The target is a bacterial iron-sulfur binding domain protein.

Target sequence: MSTSKTLTFAFMDPPFESERTVTFFRLLDAALGRGASVRIFAYEGAVALAFARQSPHGNAVHGRDAAEEDHPLTREWIRALQEKAAAKELGFEWINCGLCVDERGVNDVIDGCGRGGPPDLWRYASDAFNTLTIGTR

Starting minibinder sequence: DEFYLDFVDIFLQFSQEEFDFAPANGRVARKVARYARRKGLDVEFREAHPKGIFAMPGITFYRIILRKQ

All structures and mutation effects described here come from computation, and none has been measured in an experiment.

Good or bad for predicted binding: mutating the starting binder's isoleucine 59 to methionine?

Result: Neither good nor bad. Both side chains rest against target Ala125, so this loop position seems to accept either hydrophobic shape. The starting design remains the current lead.

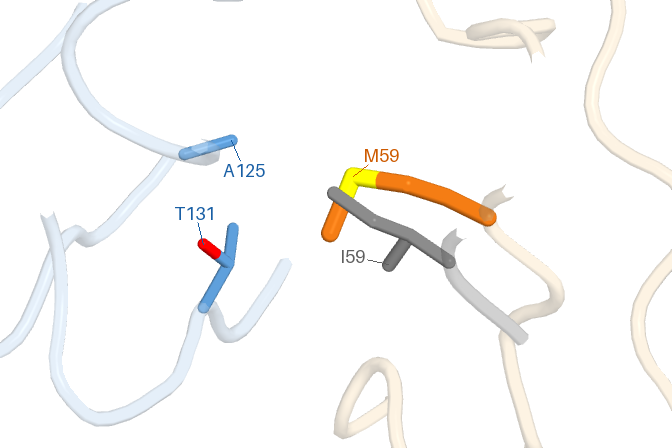
Isoleucine 59 to methionine near target Ala125 and Thr131, with the old side chain gray, the new one orange and target residues blue. The close-ups each come from a single predicted structure, whose polar contacts are dashed; the text goes by what most predictions agree on, which may be fewer bonds.

Is the glutamate 17 to lysine variant predicted to retain less affinity than the current lead?

Result: No, it retains about the same. Neither loop residue makes lasting contact with the target, which may be why reversing the charge matters little.

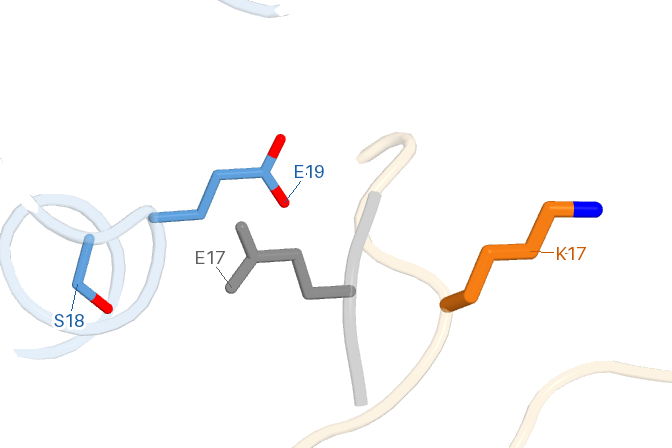
Glutamate 17 to lysine, with target Ser18 and Glu19.

What change in predicted affinity results from mutating phenylalanine 61 to leucine?

Result: Predicted affinity holds steady. The ring lies against target Thr131 and Thr133, whereas leucine only grazes Thr133, suggesting that this packing contributes little.

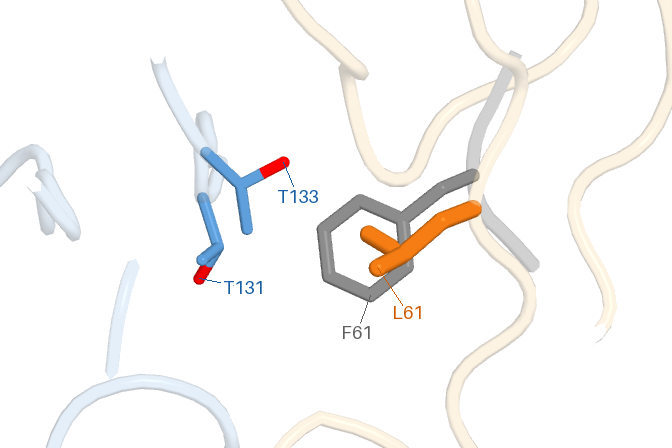
Phenylalanine 61 to leucine, with target Thr131 and Thr133.

How does aspartate 20 to asparagine change affinity for the target?

Result: It is predicted to leave it about unchanged. Both strand residues form a backbone hydrogen bond with target Gly135. Asparagine drops the bond to the backbone of target Thr136, and some packing is lost elsewhere, but a new bond from binder Arg63 to target Gly135 may compensate.

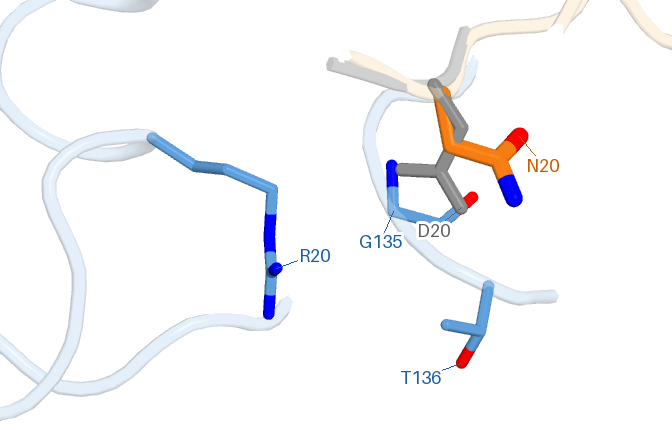
Aspartate 20 to asparagine, with target Arg20, Gly135 and Thr136.

Good or bad for predicted binding: phenylalanine 3 to tyrosine together with aspartate 20 to isoleucine?

Result: Bad. In the current lead, Phe3 on the first helix sits against target Leu7 and Arg34, and Asp20 bonds to target Gly135 and Thr136. The variant cannot be placed reliably on the target, and neither mutation can be blamed alone. The starting design stays.

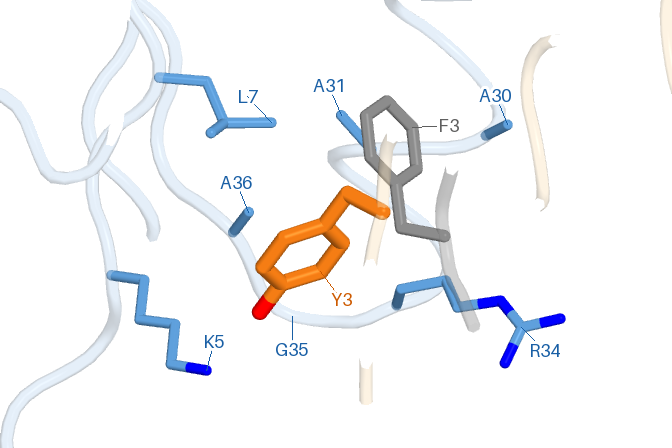
Phenylalanine 3 to tyrosine, with target Leu7, Ala30, Ala31 and Arg34.

Is the variant with aspartate 1 to asparagine and alanine 24 to threonine predicted to retain less affinity than the current lead?

Result: No, it holds more and becomes the current lead. Thr24 keeps alanine's backbone hydrogen bonds to target Asn130 and Thr131 and adds side-chain bonds to both, while binder Asn25 gains a bond to target Asn130. Binder Asp1 only brushes target Lys5, and Asn1 has no stable contact. The new hydroxyl is a plausible cause, though the mutations are not tested separately.

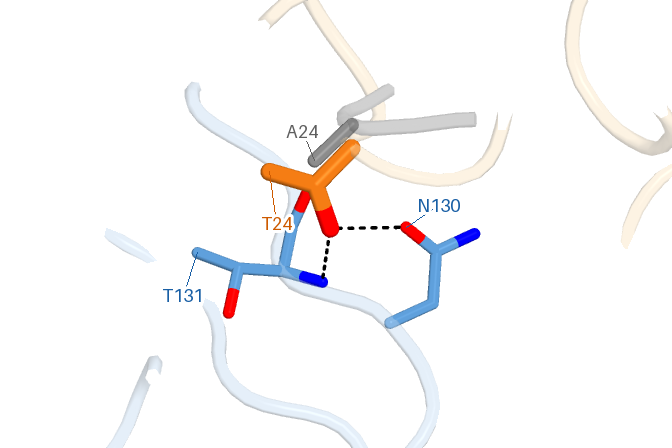
Alanine 24 to threonine, with target Asn130 and Thr131.

What happens to predicted affinity on mutating aspartate 6 to glutamate?

Result: It holds steady, and the current lead keeps aspartate. The longer side chain loses contact with target Ala30 but preserves the salt bridge to target Arg34, so charge may matter more than length at this helix position.

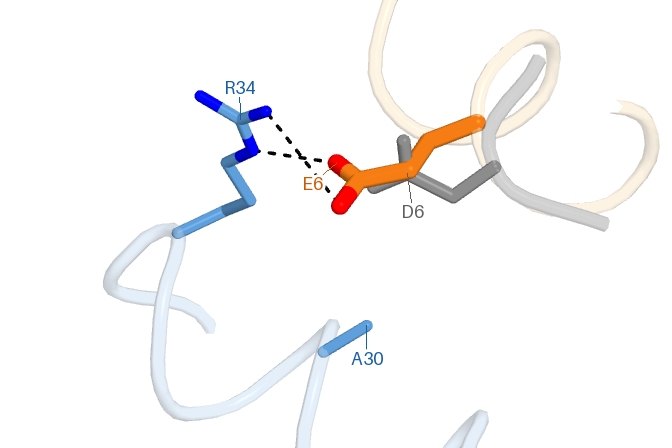
Aspartate 6 to glutamate, with target Ala30 and Arg34.

How does phenylalanine 19 to serine change affinity for the target?

Result: It is predicted to lower it sharply. From the binder's first strand, Phe19 nestles among target Arg20, Thr23, Leu27 and Ile134. The serine variant has no dependable bound model, probably because a small polar group cannot replace the ring on this largely nonpolar surface.

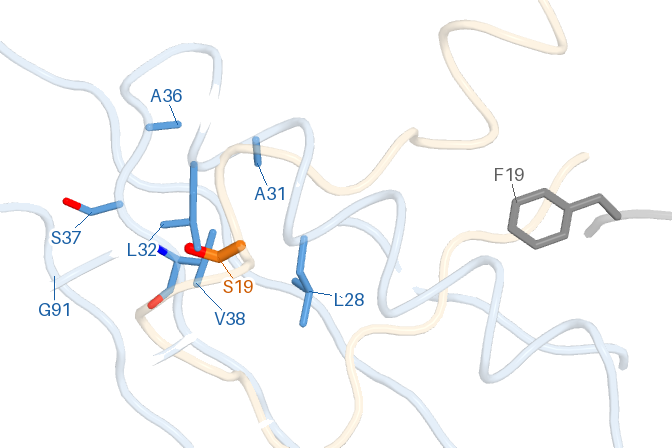
Phenylalanine 19 to serine, overlaid on the earlier design's pose, with target Leu28, Ala31, Leu32 and Val38.

Good or bad for predicted binding: threonine 24 to leucine?

Result: Very bad. Thr24 hydrogen bonds to target Asn130 and Thr131, whereas the leucine variant's position on the target is uncertain. Alanine also lacks a hydroxyl and is accommodated, so leucine's bulk is probably part of the problem.

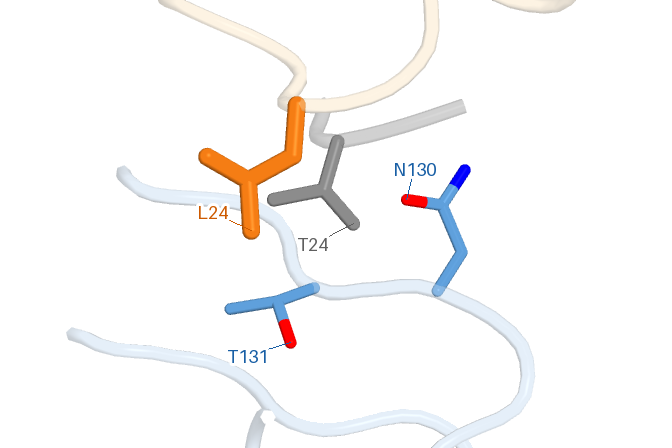
Threonine 24 to leucine, with target Asn130 and Thr131.

Is the glutamate 2 to lysine variant expected to retain less affinity than the current lead?

Result: No, it retains about the same, and glutamate stays. Either residue only skims target Arg34, apparently too loosely for its charge to count.

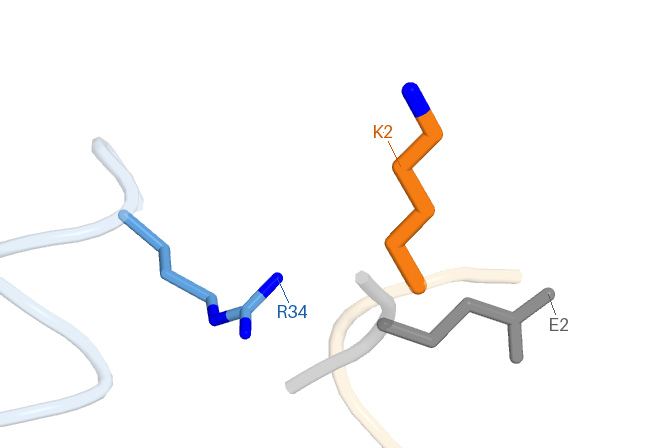
Glutamate 2 to lysine, with target Arg34.

What change in predicted affinity follows from phenylalanine 14 to serine?

Result: Predicted affinity rises greatly, making this the current lead. Phe14 leans on target Arg26, while Ser14 just brushes target Glu19 and Thr23. Binder Phe3 gains contact with target Leu27, and binder Tyr4 stops packing against target Asn130. The smaller loop residue may let the first helix settle differently, but the contacts do not explain so large a gain.

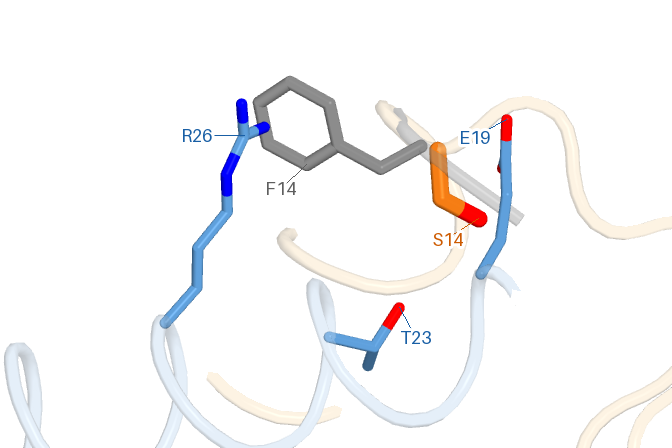
Phenylalanine 14 to serine, with target Glu19, Thr23 and Arg26.

How does alanine 22 to leucine change affinity for the target?

Result: It is predicted to raise it, and the mutation is carried forward. Leu22 keeps the backbone pairing with target Thr133 and reaches target Thr136. Binder Phe21 gains contact with target Leu132, as does binder Asn25 with target Phe129 and Asn130. These gains seem to outweigh the contacts binder Asp20 loses, including a salt bridge to target Arg20.

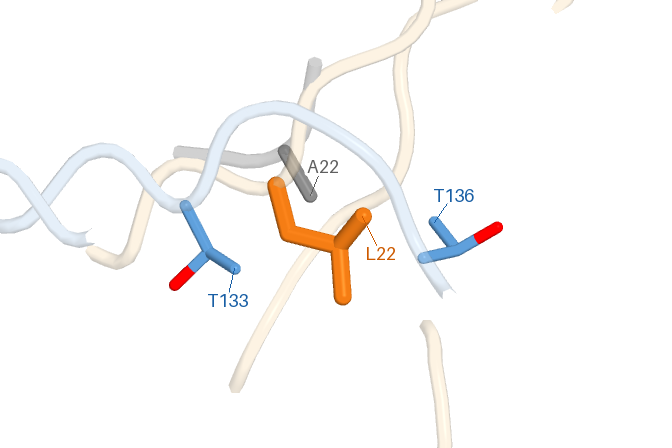
Alanine 22 to leucine, with target Thr133 and Thr136.

Good or bad for predicted binding: arginine 63 to histidine?

Result: Very bad. Arg63, on the binder's third strand, hardly reaches target Thr136, and histidine makes no consistent contact. So small a difference does not account for the drop.

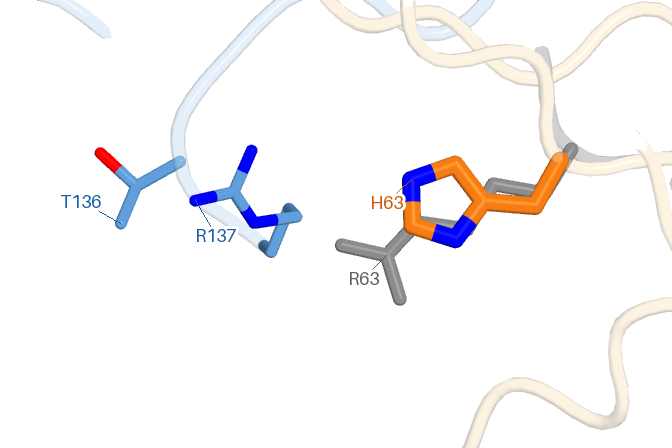
Arginine 63 to histidine, with target Thr136 and Arg137.

Is the variant with isoleucine 10 to tryptophan and aspartate 20 to tyrosine predicted to retain less affinity than the current lead?

Result: Yes, far less. Ile10 fits against target Arg26 and Leu27, and Asp20 pairs with the backbone of target Gly135. The variant yields no trustworthy bound arrangement. Either large ring might crowd the interface, but their effects cannot be separated.

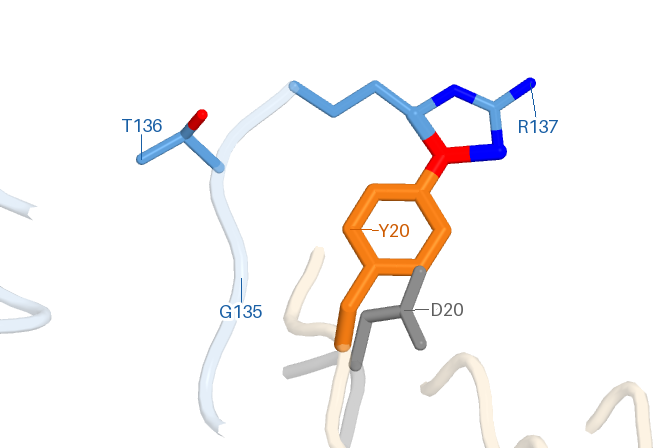
Aspartate 20 to tyrosine, with target Gly135, Thr136 and Arg137.

What happens to predicted affinity on mutating glutamate 2 to aspartate?

Result: It falls. Both residues make only glancing contact with target Arg34, and lysine is tolerated here in an earlier variant, so the contacts leave this loss unexplained.

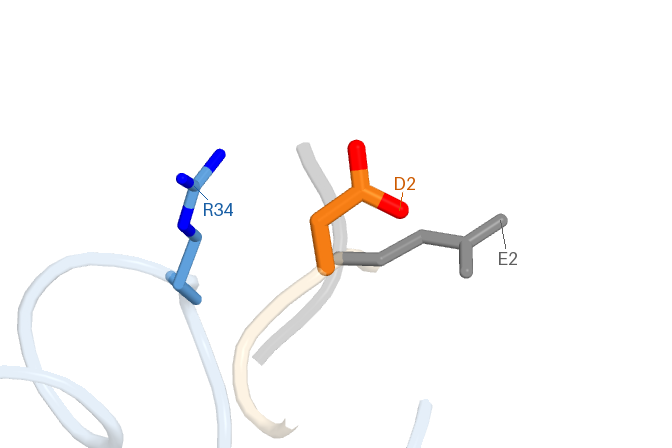
Glutamate 2 to aspartate, with target Arg34.

How does proline 23 to methionine change affinity for the target?

Result: It is predicted to raise it, giving a new current lead. Pro23 scarcely meets target residues 130 to 132, whereas Met23 packs against target Asn130 and Leu132. Binder Leu22 also gains packing with target Thr133, although binder Asp20 loses its bond to target Gly135. A flexible hydrophobic residue probably suits this strand better than rigid proline.

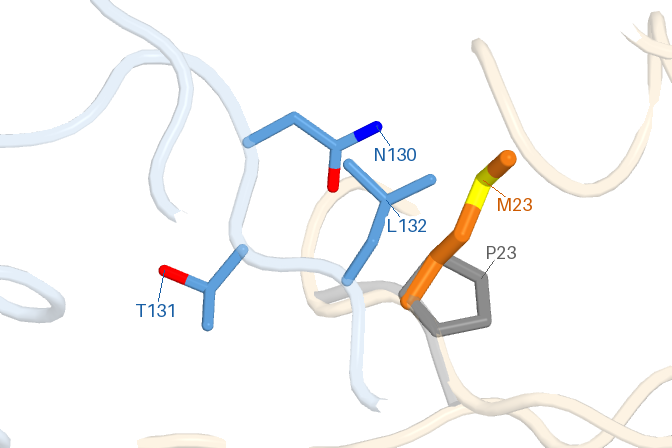
Proline 23 to methionine, with target Asn130, Thr131 and Leu132.

Good or bad for predicted binding: phenylalanine 7 to isoleucine together with threonine 24 to serine?

Result: Good, and both mutations are kept. Ile7 retains phenylalanine's contact with target Leu27 but not with target Leu132. Ser24 preserves threonine's hydrogen bonds while giving up its packing against target Thr131, which binder Phe61 now contacts. Smaller side chains may fit more comfortably, but neither mutation can be credited alone.

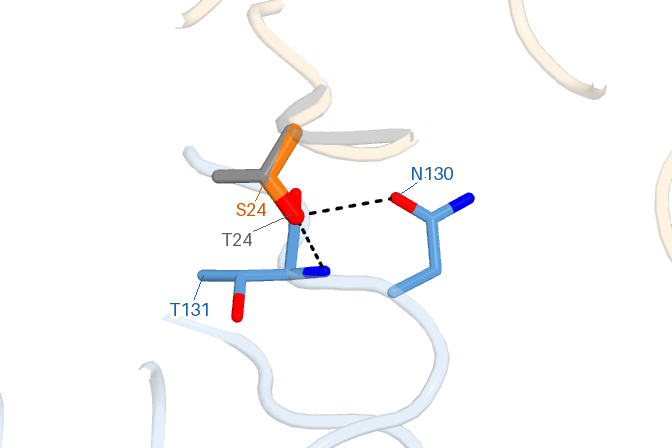
Threonine 24 to serine, with target Asn130 and Thr131.

This last variant is the best overall, with a confidently modelled interface and far better predicted binding than the start. It differs from the start by Asn1, Ile7, Ser14, Leu22, Met23 and Ser24.

Final sequence: NEFYLDIVDIFLQSSQEEFDFLMSNGRVARKVARYARRKGLDVEFREAHPKGIFAMPGITFYRIILRKQ

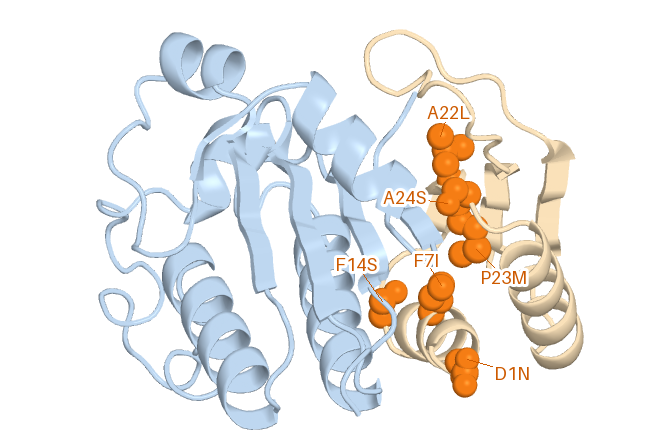
The final complex, with the target pale blue, the binder pale orange and side chains that differ from the start as orange spheres.

The predictions favor a binder that pairs a strand with target Thr131 to Thr133 and supports it with hydrophobic side chains. Binder Phe19 covers target Thr23, Leu27 and Ile134, and binder Phe21, Leu22 and Met23 continue the packing along the target strand. Binder position 24 suits a small hydroxyl residue that bonds to target Asn130 and Thr131.

On the binder's first helix, the best model has hydrophobic residues at 3, 7 and 10 around target Leu27 and an acidic residue at 6 facing target Arg34. In the following loop, serine is much preferred to phenylalanine at 14. Binder Ile53, Phe54 and Met56 cover the patch around target Tyr43, Leu121 and Trp122, though no variant tests them.

In the binder, the predictions disfavor serine at 19, leucine at 24, histidine at 63 and aspartate at 2, along with two combinations: Tyr3 with Ile20, and Trp10 with Tyr20.